Student: Which surface of the DUF3558 domain-containing protein from Virgisporangium aliadipatigenens does this minibinder cover?

Target: MVRRAWLPCAIVGFVAVMTVGPGTGLFASPPHPPPDDPCALVAADLLARLVPGARVDERVVRTGRYTTFAVCAFRSGEGAPAVGLLWLRVERHGDRGGQDPGQHAQDGFARGKRAELAGGVPVSDLRGLGDSAYVAGPSPAGGTVSSSGGGPGSSPVEVTVRVLRGDLTLAVRYQAAPSEPVLVAGGAVAAARAALERVP

Starting binder: MLDAMRAILEAVKSGEASADDVRKFLHFLNEDDLDDEANRKVLREIIEEAKRRFPNAKGRVQIYGPDGIVYEFPYINEADQ

Co-folded model of the target and the binder:
């Protein structure tokens, strides 16, 4: 009963020296390490379908005393026939404030869900993915001007998928234009499933 | 981290930072950064200034602090221009 940590090659997190034990402050478990490369969590063929002409827009891996995370964002290249953004974040949680890693992760997961609901965003539970998961949205993606094609879904939409598995939370945000909300949701779920299968 | 936050704040004030720059900076933060009160104070200033500079920004970034505070910042997707 105990346990604990996670880093980027380019980003050096803050590594706390840990005393290990059964969920007490004496034996606090550090967070497990994040994936080495968050941008490898989505297979190239899936990425090409979701974000045509994908380029890495963000790549961050950080460690901390209570959490470790990895972020990758892919954005369509300039001139792509469709505009897409796929963002993902994996967090691993350690002991914090009397919570074990699973409780810590669950608390963060639950707070995120409540925030979506409080913002009036549609939220649906998603079965068969991690311990718990939900889909939030569709919601307006903001500022994306339509690509060259009008038609259904010409305004960009965003769907968020959140997944809880043990001490890990995963967030995926996917927006695309032009597209249909159901296709954006399917893409976000597919990306979340793919990423979750690749995280130990 | 505090120095980086102050640099971002100044870049927003001067007009050198875009909404997307602020969004990416917010994605860089984790829960541990928000344990420090000095960091939380500067973060609030960044958010307030960004809201003034980018009043029409859409979308959001959610960050949770140790007391459950949620920071949200809408953004404009610069690729639209």
């Amino acid at each position: 009963m105990v346990r604990r940590a996670w880093l980027p090659c380019a980003i050096v997190g803050f590594v706390a020296v840990m005393t290990v034990g059964p969920g007490t402050g004496l034996f606090a478990s550090p967070p497990h390490p994040p994936p080495d490369d968050p941008c490898a969590l989505v297979a190239a063929d899936l990425l090409a379908r979701l974000v045509p002409g994908a380029r890495v827009d963000e790549r961050v891996v950080r460690t901390g005393r209570y959490t470790t995370f990895a972020v990758c964002a892919f954005r369509s290249g300039e001139g792509a026939p469709a505009v897409g953004l796929l963002w993902l974040r994996v967090e691993r949680h350690g002991d914090r404030g009397g919570q074990d890693p699973g409780q810590h992760a669950q608390d963060g997961f639950a707070r995120g869900k409540r925030a979506e609901l409080a913002g009036g965003v549609p939220v649906s539970d998603l079965r068969g993915l991690g311990d718990s998961a939900y889909v939030a949205g569709p919601s307006p993606a903001g500022g994306t001007v339509s690509s060259s094609g009008g038609g259904p879904g010409s305004s960009p939409v965003e769907v968020t998928v959140r997944v809880l598995r043990g001490d890990l939370t995963l967030a995926v945000r996917y927006q695309a234009a032009p597209s249909e909300p159901v296709l954006v949701a399917g893409g976000a779920v597919a990306a979340a499933r793919a990423a979750l299968e690749r995280v130990p | 981290m505090l120095d980086a936050m102050r640099a971002i704040l100044e870049a927003v004030k001067s007009g050198e930072a875009s909404a997307d720059d602020v969004r990416k900076f917010l994605h860089f933060l984790n829960e541990d950064d928000l344990d420090d009160e000095a960091n939380r104070k500067v973060l609030r200033e960044i958010i307030e200034e960004a809201k003034r500079r980018f009043p029409n920004a859409k979308g959001r970034v959610q960050i949770y602090g140790p007391d459950g505070i949620v920071y949200e910042f809408p953004y404009i997707n610069e690729a639209d221009q």

Tutor: It covers several strands, nearby loops and a helix, a surface rich in arginines, including the target's Arg62, Arg96 and Arg111. All structures and outcomes here are model predictions, plausible but unverified by measurement.

Student: Does K24Q+D35F+K58W damage binding to the starting design's target site?

Tutor: It does; predicted binding suffers. The binder's Lys24 and Asp35 lose salt bridges to the target's Asp57 and Arg96. Phe35 packs against Tyr66 and Arg96, and Trp58 makes a backbone hydrogen bond with Gly143, but these apparently cannot replace the charge pairs. The starting design remains our reference.

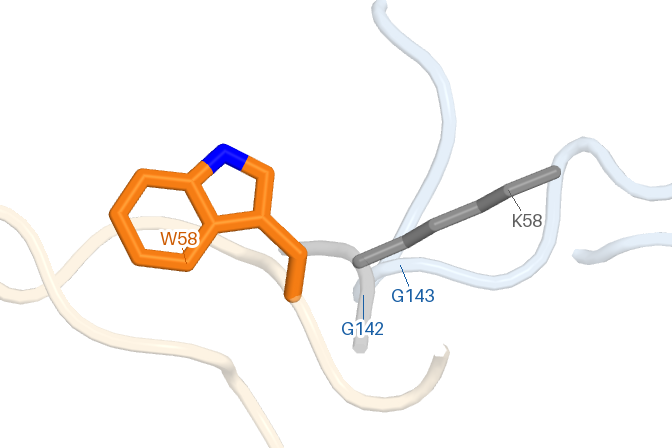
K58W near the target's Gly142 and Gly143, with the old side chain gray, the new one orange and target residues blue. In every panel, a dashed line is a polar contact in that particular model; the text goes by what most predictions agree on, which may be fewer bonds.

Student: Is the P66S+P74R mutant likely to gain or lose affinity?

Tutor: Likely neither; affinity probably holds. Binder loop position 66 only grazes the target's Arg96 as proline or serine, and 74 makes no lasting contact either way. The reference stays.

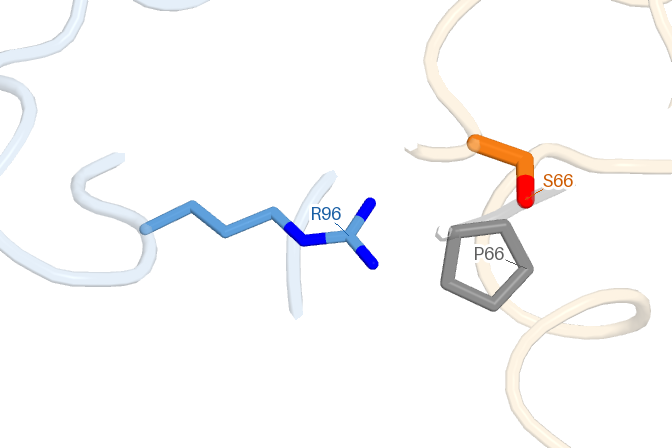
P66S beside the target's Arg96.

Student: Should K58R+R60K+Y64D be avoided?

Tutor: Not necessarily; it is predicted to be neutral, though the pose shifts. The binder's Arg58 still rests on Gly142, and Lys60 keeps the salt bridge to Glu116 while leaving Arg173. Asp64 trades tyrosine's packing on Arg111 and Gly112 for Gly108. Nothing carries forward.

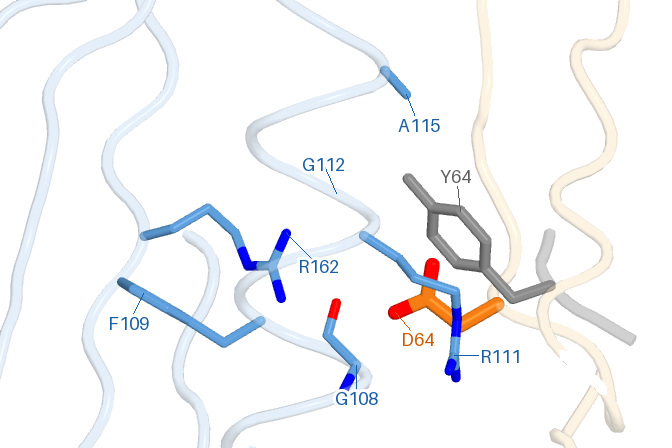
Y64D near the target's Gly108, Arg111 and Gly112.

Student: True or false: E48A+Y64I+P66R strengthens binding.

Tutor: True, predicted binding improves, making this the reference. On the binder's first strand, Ile64 keeps the packing against Arg111. Arg66 packs on the target's Arg96 and hydrogen-bonds to Gln99, perhaps outweighing the positive charge of Arg96 and Arg111. The binder's Asp32 also gains a salt bridge to Arg96, while position 48 stays off the interface. No single mutation can take the credit.

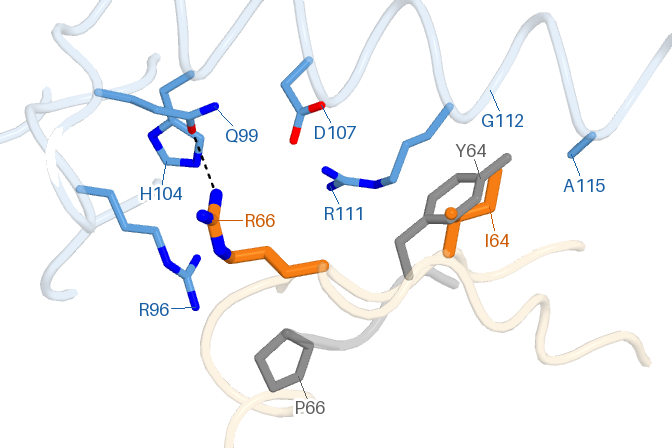
Y64I and P66R near the target's Arg96, Gln99 and Arg111.

Student: Does R23P+R60M+G65P damage binding?

Tutor: It does; modelled binding suffers and the pose moves. The binder loses salt bridges from Arg23 to Glu58 and from Arg60 to Glu116. Met60 and Pro65 make backbone hydrogen bonds with Arg173 and Arg111, apparently too little compensation. Proline may also distort the binder's second helix at 23.

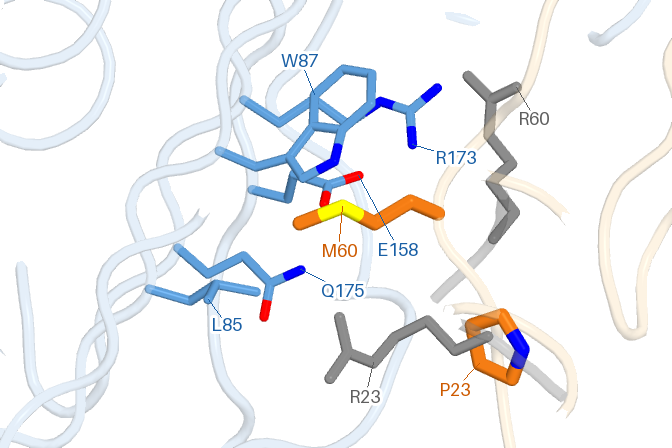
R60M and R23P near the target's Trp87, Glu158 and Arg173, with the old binder laid onto the new pose.

Student: Is E31L+R60L likely to gain or lose affinity?

Tutor: Likely to lose a great deal; no reliable pose emerges. In the reference, Glu31 on the binder's third helix hydrogen-bonds to Thr67 and His104 and pairs with Arg96, while its Arg60 pairs with Glu116. Leucine can make none of these bonds.

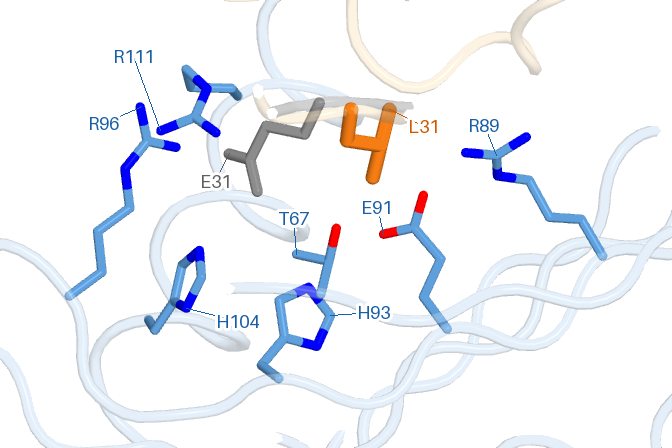
E31L among the target's Thr67, Arg96 and His104.

Student: Should F28Y+G59S be avoided?

Tutor: Not necessarily; the prediction is neutral. The binder's Tyr28 keeps phenylalanine's packing on Val60 and Arg62 and the backbone hydrogen bond to Arg62, so either ring seems to fit. Ser59 adds a hydrogen bond to Thr144 without evident benefit. The reference stays.

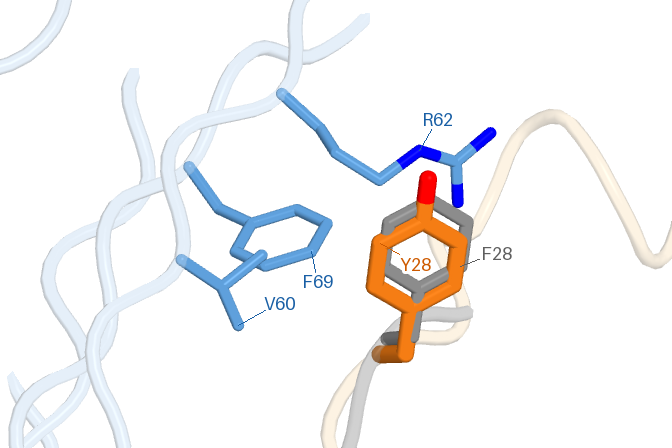
F28Y beside the target's Val60, Arg62 and Phe69.

Student: True or false: E31Q+K58S strengthens binding.

Tutor: True, computed binding improves, and this becomes the reference. The binder's Gln31 exchanges Thr67, His104 and Arg96 for hydrogen bonds to Glu91 and Arg111. An amide both donates and accepts, which may suit those oppositely charged partners. The binder's Arg66 now bonds to Thr67 and His104 and packs on Arg111, although Asp32 loses its salt bridge. Ser58 merely brushes Ala141, but its contribution cannot be separated.

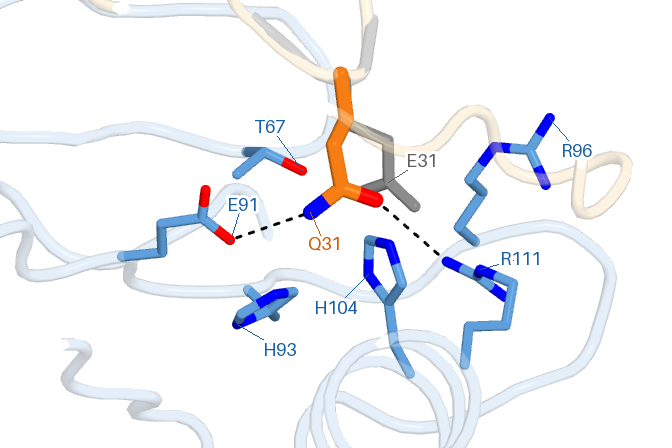
E31Q among the target's Glu91, His104 and Arg111.

Student: Does K24G+F28E+P74L damage binding?

Tutor: It does; predicted binding suffers badly, leaving no dependable pose. The binder gives up Lys24, which pairs with Asp57, and the Phe28 ring lying on Val60 and Arg62. Glycine may also loosen that helix. Pro74 has no steady contact to lose.

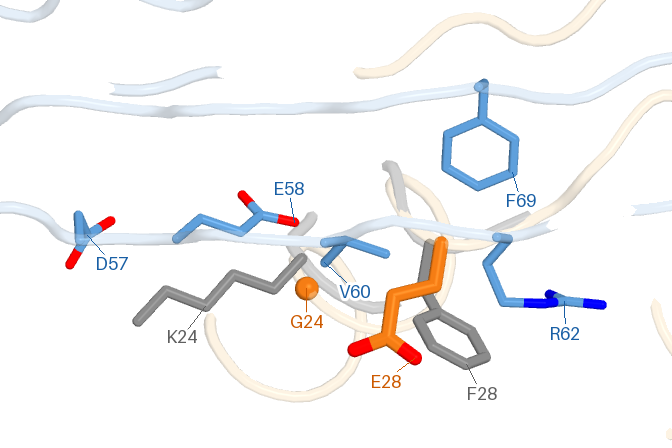
F28E and K24G near the target's Asp57, Glu58, Val60 and Arg62.

Student: Is Y75I+D80Q likely to gain or lose affinity?

Tutor: Likely to lose affinity, with a shifted pose. The binder's Gln80 drops aspartate's hydrogen bond to Ser147, and Ile75 grazes Glu158 instead of the loop from Gly142 to Thr144. Its Arg66 also stops packing on Arg111. These small losses may add up.

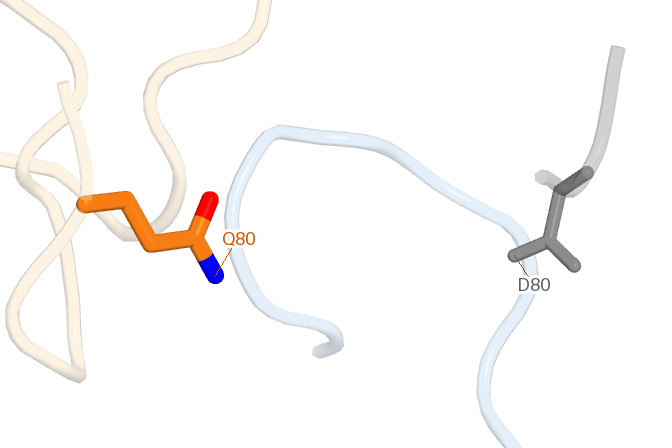
D80Q, with the old binder laid onto the new pose and no target residue close enough to be drawn.

Student: Should R23M+Q31F+Y75F be avoided?

Tutor: Yes, predicted binding drops sharply, and no pose is trustworthy. The binder's Arg23 only sits near the like-charged Arg75, and its Tyr75 makes glancing contacts. I suspect Phe31, which cannot hydrogen-bond to Glu91 or Arg111. That fits the leucine mutant, though neither isolates this position.

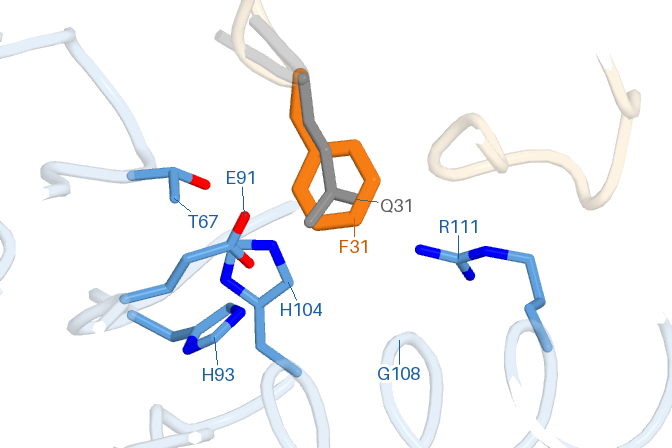
Q31F near the target's Glu91 and Arg111, with the mutant laid onto the reference pose.

Student: True or false: D32S+G59A strengthens binding.

Tutor: False; modelled binding gets far weaker, with no credible pose. The binder's Asp32 nestles into a target loop, hydrogen-bonding to the backbone of Arg65, Tyr66 and Thr67 and to the Thr67 side chain. Serine is probably too short to replace that carboxylate. Position 59 tolerated serine earlier, so alanine there is less suspect.

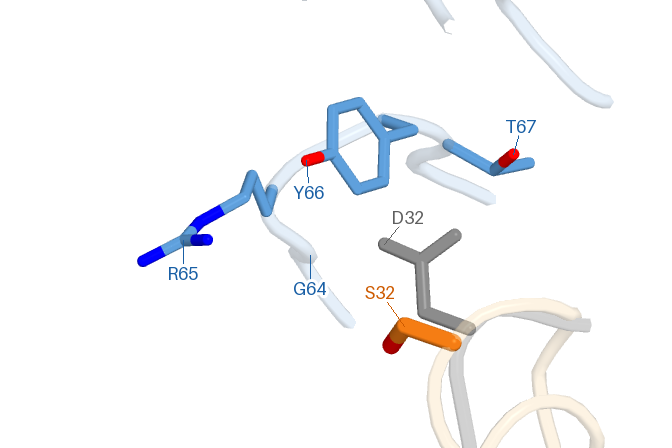
D32S beside the target's Gly64, Arg65, Tyr66 and Thr67, with the mutant laid onto the reference pose.

Student: Does D36E+Y75D damage binding?

Tutor: It does; computed binding suffers and the pose shifts. Binder position 36 has no steady contact either way, and Asp75 loses only tyrosine's light touch on Gly142 to Thr144. The contacts don't readily explain the drop.

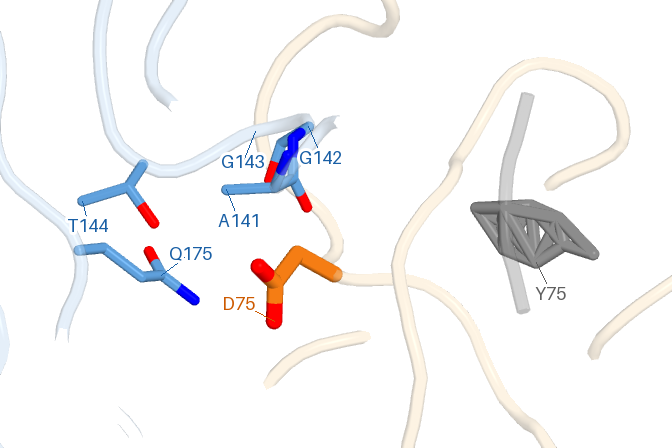
Y75D near the target's Gly142, Gly143 and Thr144, with the old binder laid onto the new pose.

Student: Is F28R+L29A likely to gain or lose affinity?

Tutor: Likely to lose heavily. The binder's Arg28 still touches Val60 and gains a salt bridge to Glu58, but loses both the packing and the backbone bond with Arg62. Since tyrosine was tolerated and both charged replacements came in much weaker mutants, a ring seems preferred. Ala29 keeps the backbone bond to Arg89, though losing leucine could affect the binder's fold.

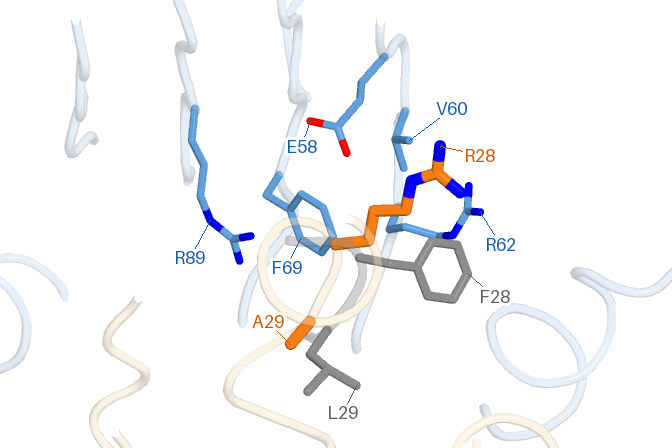
F28R and L29A near the target's Glu58, Val60, Arg62 and Arg89.

Student: Should N30E+R60W+N77D be avoided?

Tutor: Yes, predicted binding drops steeply, without a convincing pose. The binder's Asn30 packs on Thr67 and Phe69 and hydrogen-bonds to the Thr67 backbone, where a longer, charged glutamate may fit poorly. Trp60 cannot form the salt bridge to Glu116, and Asn77 has no stable contact to lose.

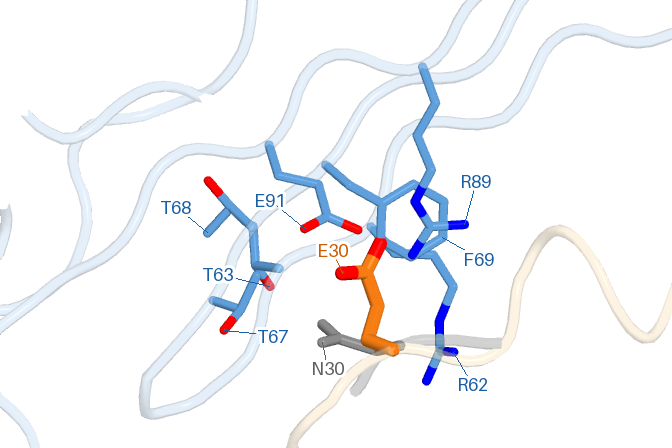
N30E near the target's Thr67 and Phe69, with the mutant laid onto the reference pose.

Student: Which design comes out best?

Tutor: The one carrying E48A+Y64I+P66R and E31Q+K58S, predicted to bind far better than the start.

Final binder: MLDAMRAILEAVKSGEASADDVRKFLHFLNQDDLDDEANRKVLREIIAEAKRRFPNASGRVQIIGRDGIVYEFPYINEADQ

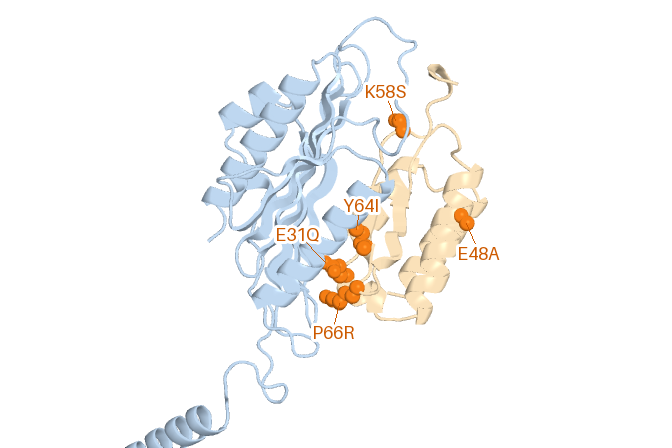
The final complex, with the target pale blue, the binder pale orange and side chains that differ from the start as orange spheres.

Student: So what does this target want from a binder?

Tutor: The predictions favor an aromatic ring at binder position 28 against Val60 and Arg62, asparagine at 30, glutamine at 31 between Glu91 and Arg111, and aspartate at 32 gripping the loop around Tyr66. His27, never varied, bonds to Glu58 and Trp87.

Around that core, they favor Lys24 facing Asp57, Asp35 facing Arg96 and a positive side chain at 60 facing Glu116. The best design also packs Ile64 and Arg66 against Arg111 and retains Tyr75 and Asp80.

They disfavor hydrophobic residues at 31 or 60, charge at 28, a shorter side chain at 32, and proline or glycine in the contacting helix. Because the mutations came in groups, each preference remains an inference.